User: My starting design is a 67-residue minibinder against a ketosteroid isomerase-like protein from Sphingomonas.

Starting design: SEEKKKMLIQLIDQVGALMDAMDEIEDAHEEKNGGKGNKKYSPKDQKKLDELDAEIDELDDLIEALN

Target: MLKLIAFTSLLAATGSAAAAAPADEAAKAIATTLDKFNAGDVQAFIDAHTADAVITDEFAPYLWSGEGSVKRWLDDYAKDAAARKIENGRVLHGRQTQASSFGERAYVVLPTTYCMTEAGIPKAGEGHMTFVMTQAAGSWKIAGWTYSAPSPTAYTSKQGKCGKAK

Predicted structure:
């Protein structure tokens, strides 16, 4: 006639299962970094990377590596934009399609739409960015990324929602 | 060509205006429903959204043809 009542802690279910996975935290750092780039906060964009981040992109010289790589990429991005009469470039980003971590590394893939105006014509290019992240001193930094997309074409509603520049 | 460029810009601007009109209907609906993901629009609003969407598809085809 005696029932053994196991004390189940209600507090065990309230907080610990909701902790963000390390890879999701890395993905949030990427989203913040792209938002800073889109806002023109050049220094915040640089500071989000490791000093020797490896960048692969679709315009010459295609590969940036070693100390100061992000600044060199930014300079070359600006030169390419000037030569092609590109204005209002910004990266719309979707929810990551993959985010995984191992130790102090994370691997994150997210869909992107690059929106811009080329010689007065609104254009868009849909693609993906792949990030390798490293964690140091409790903070996620970009160790490298690759931009993968075809060349932008005249904007249609099929290429994401570029919207109006505000 | 200069004429082709002007025509592309006009078509893209029209697509943008129609997308803005769709956004206004969607935003008003979300505000009325507490900003939730409720996608059950009134028959009037759904008809208008369908008409805007069809017009956008036609304009997108014209833009692609000129690209």
């Amino acid at each position: 006639m005696l029932k053994l009542i196991a004390f189940t802690s209600l507090l065990a279910a309230t907080g610990s299962a909701a902790a963000a996975a390390p890879a999701d935290e890395a993905a949030k750092a990427i989203a913040t970094t792209l938002d800073k780039f889109n806002a023109g906060d050049v220094q915040a964009f640089i500071d989000a990377h490791t000093a020797d981040a490896v960048i692969t992109d679709e315009f010459a010289p295609y590969l940036w590596s070693g100390e100061g790589s992000v600044k060199r990429w930014l300079d070359d991005y600006a030169k390419d934009a000037a030569a092609r009469k590109i204005e209002n470039g910004r990266v719309l980003h979707g929810r990551q399609t993959q985010a995984s971590s191992f130790g102090e590394r994370a691997y994150v893939v997210l869909p992107t739409t690059y929106c811009m105006t080329e010689a007065g014509i609104p254009k868009a290019g849909e693609g993906h960015m792949t990030f390798v992240m490293t964690q140091a001193a409790g903070s996620w930094k970009i160790a490298g990324w690759t931009y993968s997309a075809p060349s932008p074409t005249a904007y249609t509603s099929k290429q994401g929602k570029c919207g109006k520049a505000k | 060509s200069e004429e082709k460029k002007k025509m592309l810009i006009q078509l893209i601007d029209q697509v943008g205006a129609l997308m803005d009109a769709m956004d206004e209907i969607e935003d008003a609906h979300e505000e009325k429903n507490g900003g939730k993901g409720n996608k059950k629009y009134s028959p009037k609003d759904q008809k208008k959204l369908d008409e805007l969407d069809a017009e956008i598809d036609e304009l997108d085809d014209l833009i692609e043809a000129l690209n």

How does the binder sit?

Model: Its two helices lie against a site made mostly of target loops. On helix 1, K5 hydrogen-bonds to the backbone of target A119 and touches I121, while I9 and I12 cover target G120, I121, P122 and Y155. Farther along, M19 meets target S157 and K161, and D20 and D23 form salt bridges with target K164 and K161, respectively. Binder D60, D61, I63 and E64 on helix 2, plus the terminal N67, follow the target stretch from T153 to K158.

Every structure and outcome here is a prediction, with no binding measurements behind it.

User: What does M19Y do as a first step?

Model: Binder M19, on helix 1, rests against target S157 and K161. The tyrosine variant scores far below the start, which remains the working design. It cannot be placed reliably on the target, perhaps because a rigid ring fits poorly where a flexible chain lay.

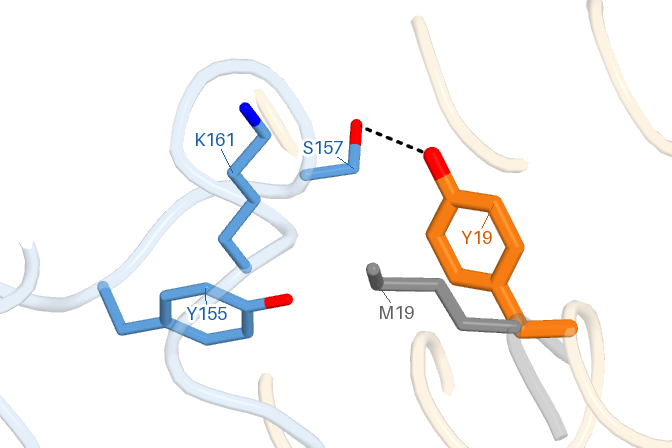
M19Y is shown near target Y155, S157 and K161, with the old side chain gray, the new one orange and target residues blue. Here and below, any dashes link polar atoms that lie close in one sampled model; some don't hold up in repeat predictions, and the text doesn't count them.

User: What about I9W, earlier on that helix?

Model: I9 lies against target G120 and I121. Tryptophan is expected to reduce affinity sharply, so isoleucine stays. No dependable bound arrangement emerges; there may be too little room this close to the target backbone.

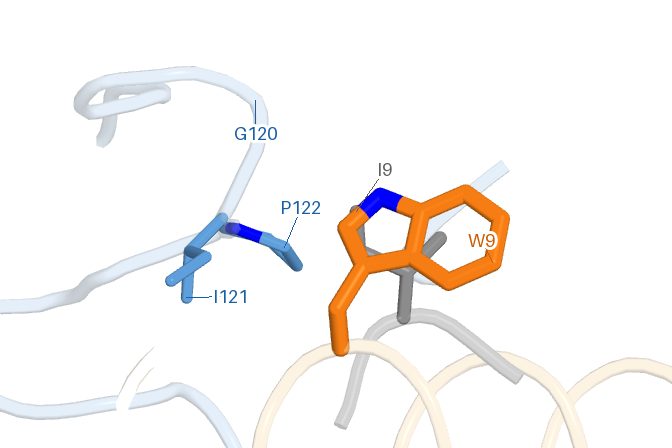
I9W appears beside target G120, I121 and P122.

User: And I9Y?

Model: This replaces the same contact with target G120 and I121, and it also scores far below the working design. The binder's placement is again uncertain. Together, the two substitutions suggest that large aromatic rings do not fit here.

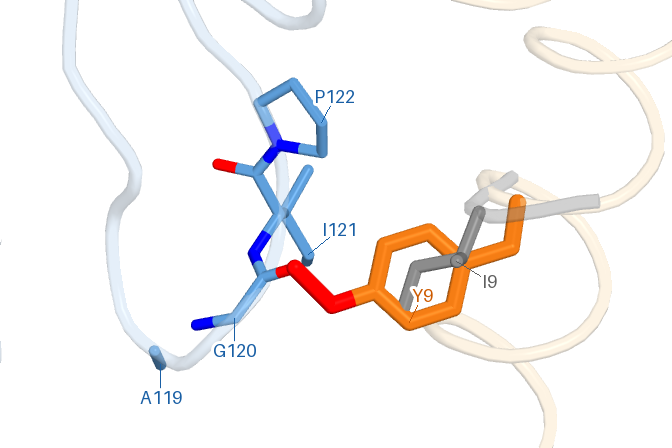
I9Y is drawn with target A119, G120, I121 and P122.

User: How does E64L fare on helix 2?

Model: E64 forms a salt bridge with target K158. Leucine scores below the working design and is dropped. It touches target T156 instead, while binder D61 loses its bridge to target K158 and binder I9 loses contact with target I121. A hydrophobic side chain may be a poor match for this charged neighborhood.

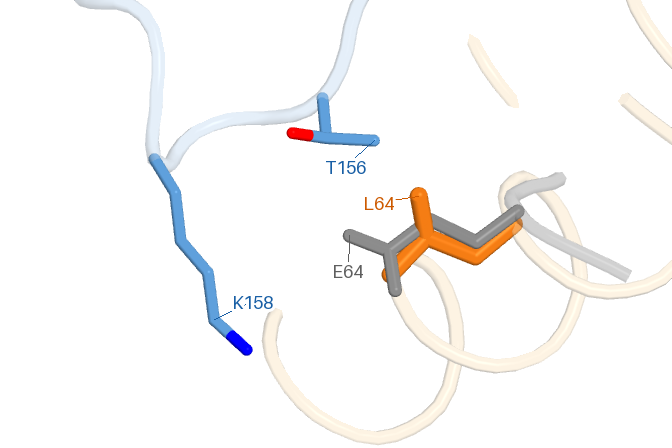
E64L is shown with target T156 and K158.

User: What happens with N67F?

Model: N67, in the binder's terminal loop, touches target T153 and A154 and hydrogen-bonds to the A154 backbone. Phenylalanine is expected to reduce affinity greatly and is not kept. Its contacts cannot be trusted, but a bulky side chain with no polar group plausibly suits this backbone site badly.

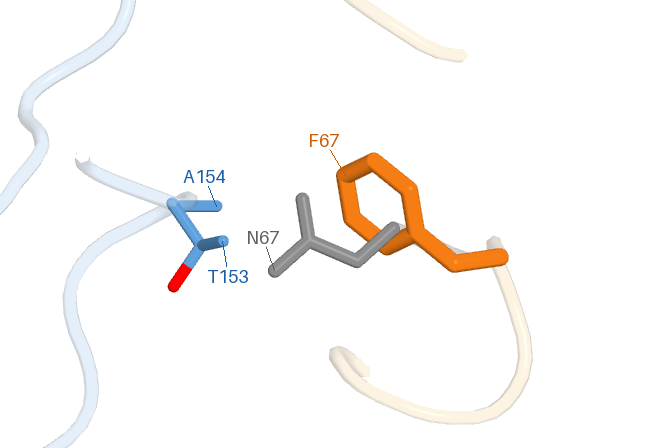
N67F, laid onto the earlier design's pose, appears beside target T153 and A154.

User: What does I12A change?

Model: I12, on helix 1, sits against target P122 and Y155. Alanine scores below the working design, so I12 remains. The short side chain reaches P122 but not Y155. Binder K5 also loses its hydrogen bond to target A119, and binder M19 its contact with target K161. Isoleucine's hydrophobic bulk probably helps seat the whole helix.

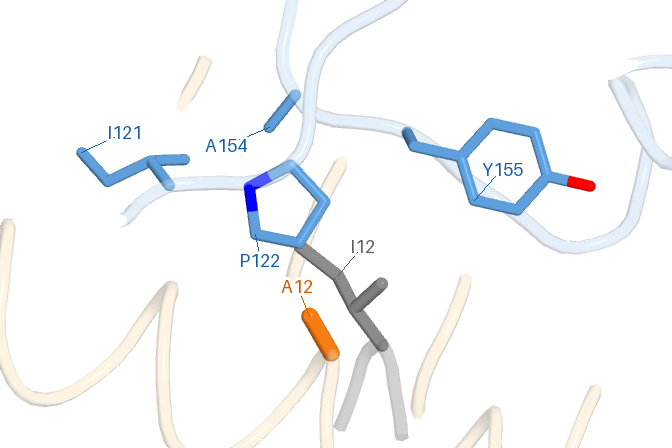
I12A is pictured among target I121, P122, A154 and Y155.

User: How about N67Q?

Model: The terminal asparagine contacts target T153 and A154, with a hydrogen bond to the latter's backbone. Glutamine scores above it, and N67Q enters the working design. Q67 keeps both the bond and the packing at A154 but no longer touches T153. Its extra reach might ease the geometry, though the contacts do not explain the gain.

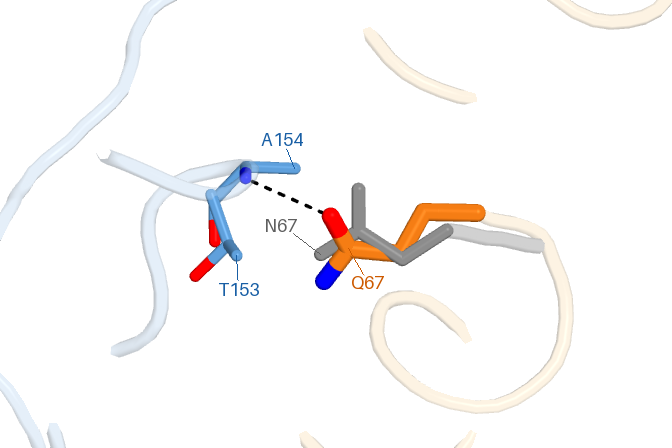
N67Q is shown next to target T153 and A154.

User: What comes of A17D?

Model: A17, on helix 1, has no consistent contact with the target. Aspartate is expected to enhance affinity and is carried forward with Q67. Binder D17 and D13 both now form salt bridges with target K164, although binder D61 loses its bridge to target K158. The added negative charge probably helps hold K164 against helix 1.

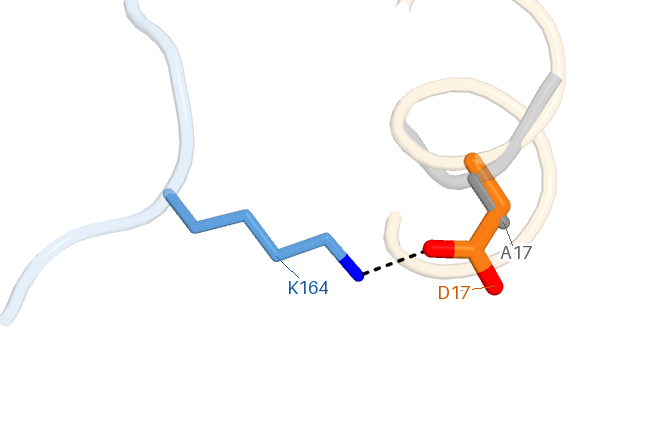
A17D is drawn with target K164.

User: What is the effect of I9V?

Model: I9 still covers target G120 and I121. Valine scores about level with the working design, which keeps isoleucine. V9 retains only the I121 contact, suggesting that a compact, branched hydrophobic side chain is enough here.

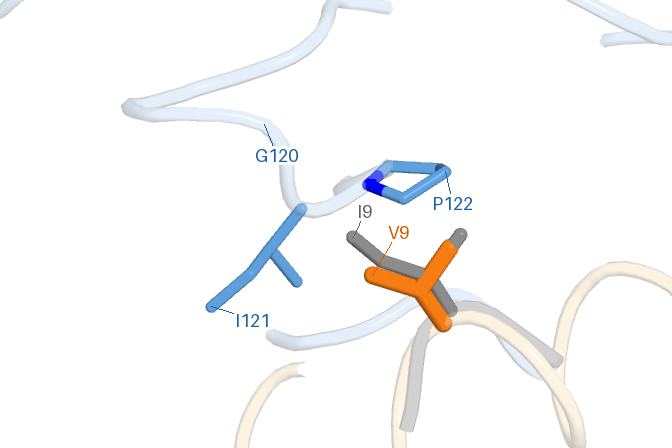
I9V appears with target G120, I121 and P122.

User: And D60E?

Model: D60, on helix 2, nestles against target T156 and S157, hydrogen-bonding to both the backbone and the side chain of S157. Glutamate scores far below the working design and is set aside. No reliable complex is predicted. Since the charge is unchanged, the extra methylene probably pushes the carboxylate out of position for those bonds.

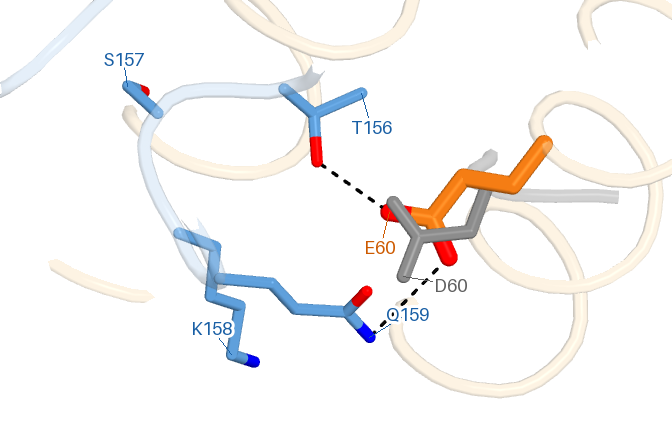
D60E is shown alongside target T156, S157, K158 and Q159.

User: Where does E64P lead?

Model: In this comparison, binder E64 only grazes target T156. Proline is expected to reduce affinity severely, so glutamate stays. The variant has no well-defined placement. Proline lacks the backbone amide hydrogen that a helix uses, so it may distort helix 2 and displace neighboring contacts.

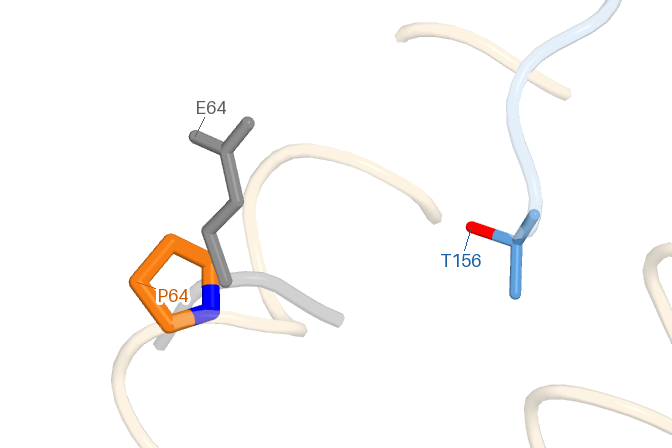
E64P is pictured near target T156.

User: What does D60N do?

Model: D60 touches target T156 and holds S157 through hydrogen bonds. The asparagine variant scores far below the working design and is discarded. Its position on the target is unresolved. Asparagine is similar in size but neutral, and swaps an acceptor oxygen for a donor group, so this site seems to need both aspartate's length and its carboxylate.

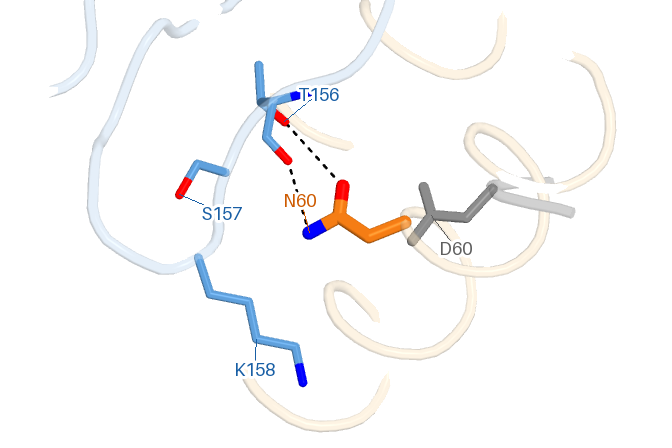
D60N is drawn beside target T156, S157 and K158.

User: What about G16M?

Model: G16, in the middle of helix 1, makes only glancing contact with target K164. Methionine scores above the working design and joins D17 and Q67 in it. M16 lies against target Y155, G163 and K164, probably filling space that glycine leaves empty. It may also steady the helix, since methionine favors that conformation more than glycine does.

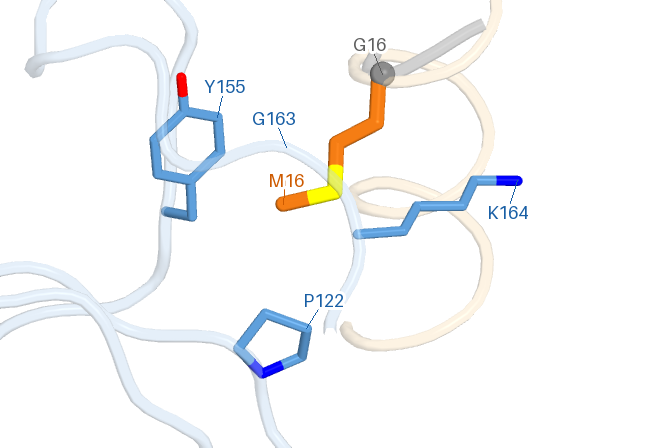
G16M appears among target P122, Y155, G163 and K164.

User: How does M19Q compare?

Model: Binder M19 now touches target Y155, S157 and K161. Glutamine leaves predicted affinity about unchanged, and methionine stays. Q19 rests on Y155 and hydrogen-bonds to it, while contacts of binder V15 with target S157 and binder I63 with target A154 disappear. The new bond may offset the lost packing.

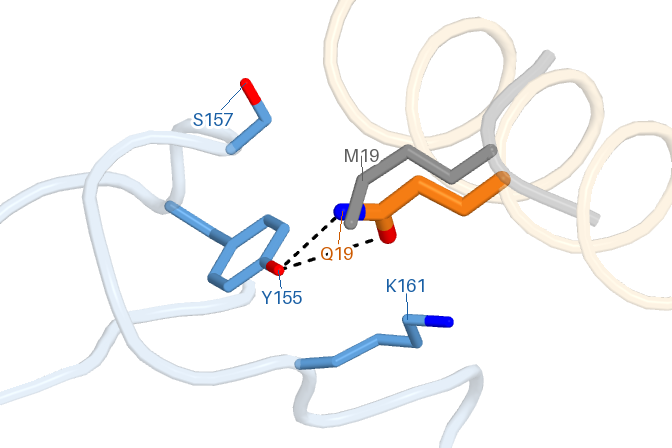
M19Q is shown with target Y155, S157 and K161.

User: What if the step is Q67D?

Model: Q67 touches target A154 and hydrogen-bonds to its backbone. Aspartate scores about the same, so Q67 is retained. D67 makes the same contacts, which suggests that several polar residues can serve and that length alone does not explain glutamine's advantage over asparagine.

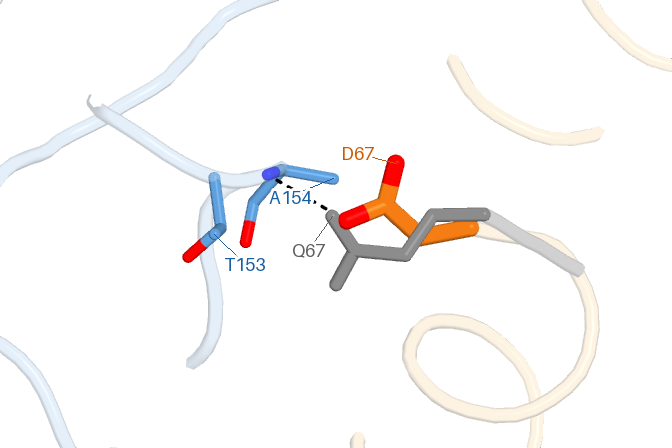
Q67D is pictured beside target T153 and A154.

User: And D23E?

Model: D23, on helix 1, forms a salt bridge with target K161. The substitution scores on a par with the working design and is not adopted. E23 keeps the bridge and adds packing against K161, while binder I63 loses contact with target A154. A flexible lysine can probably meet an acid of either length.

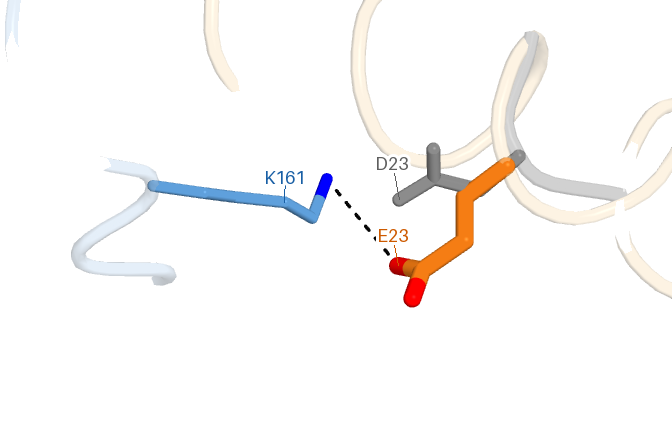
D23E is drawn next to target K161.

User: What follows from M16I?

Model: Binder M16 lies against target Y155, G163 and K164. Isoleucine is expected to leave affinity much as it is, so methionine remains. I16 reaches the same residues, although binder D13 loses its bridge to target K164. Filling this space seems to matter more than the exact hydrophobic shape.

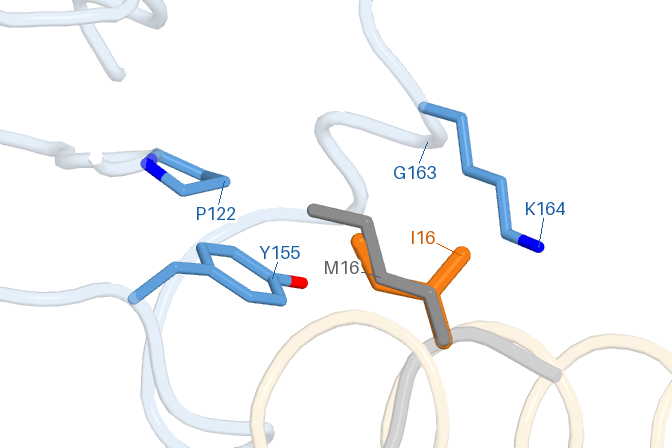
M16I is shown among target P122, Y155, G163 and K164.

User: How does M19F turn out?

Model: Binder M19 contacts target Y155, S157 and K161. Phenylalanine scores far below the working design and is rejected. F19 touches those same residues, and only binder V15's contact with target S157 is lost, so the contacts hardly explain so large a drop. Taken with tyrosine and glutamine, the result suggests that this position accepts flexible chains and accommodates rings poorly.

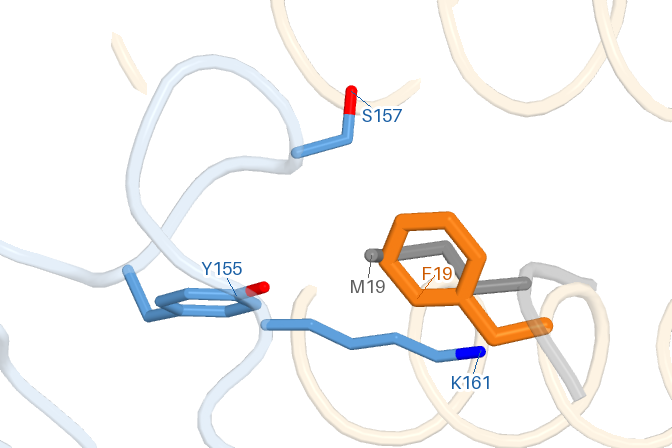
M19F appears beside target Y155, S157 and K161.

User: What happens with E64R?

Model: Here binder E64 is modelled in a salt bridge with target K158. Arginine scores roughly even with the working design, which keeps E64. R64 only brushes target T156 and K158, but binder D57 gains a bridge to K158. That may compensate, and unlike leucine or proline, arginine is both polar and comfortable in a helix.

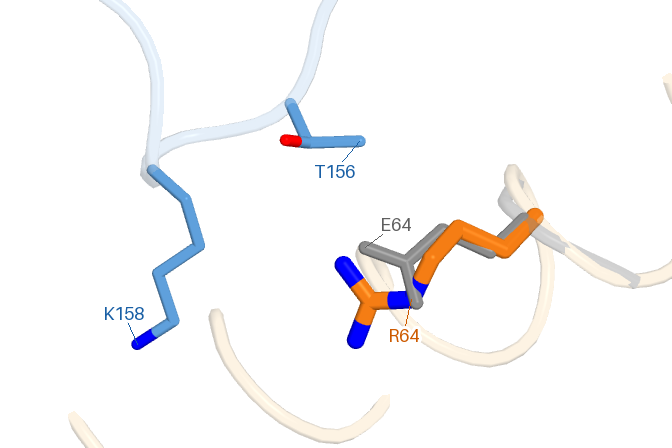
E64R is drawn with target T156 and K158.

User: Which design is best overall?

Model: It is the working design carrying G16M, A17D and N67Q. It scores far above the start, and its interface is predicted with confidence.

Final design: SEEKKKMLIQLIDQVMDLMDAMDEIEDAHEEKNGGKGNKKYSPKDQKKLDELDAEIDELDDLIEALQ

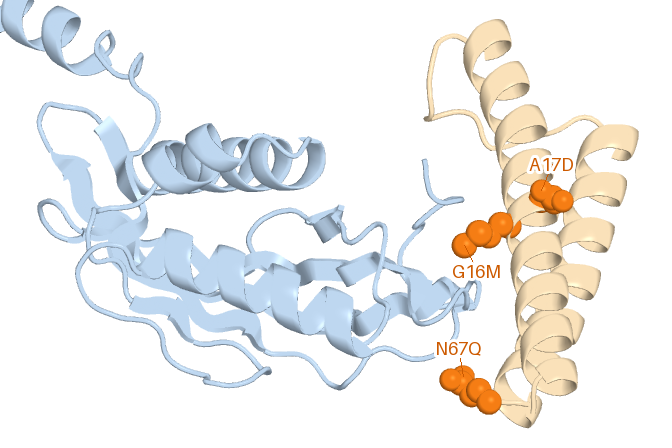
The whole final complex is shown with the target pale blue, the binder pale orange and the side chains that differ from the start as orange spheres.

User: What does this target want from a binder?

Model: The predictions favor nonaromatic packing along binder helix 1: isoleucine or valine at 9 against target I121, isoleucine's bulk at 12 against target P122 and Y155, and methionine or isoleucine at 16 against target Y155, G163 and K164. Binder position 19 suits a flexible methionine or glutamine. Acids are favored opposite the target's lysines, with aspartate at 17 for K164 and either aspartate or glutamate at 23 for K161.

On helix 2, they favor aspartate at 60, hydrogen-bonded to target S157, where even close relatives score far below it. Binder position 64 accepts glutamate or arginine, and 67 suits glutamine or aspartate at the backbone of target A154. Binder K5, D13, V15 and I63 also contact the target, but no substitution tests their importance.

The changes to avoid, because they are expected to reduce affinity, are aromatic rings at binder positions 9, 19 and 67, alanine at 12, glutamate or asparagine at 60, and leucine or proline at 64.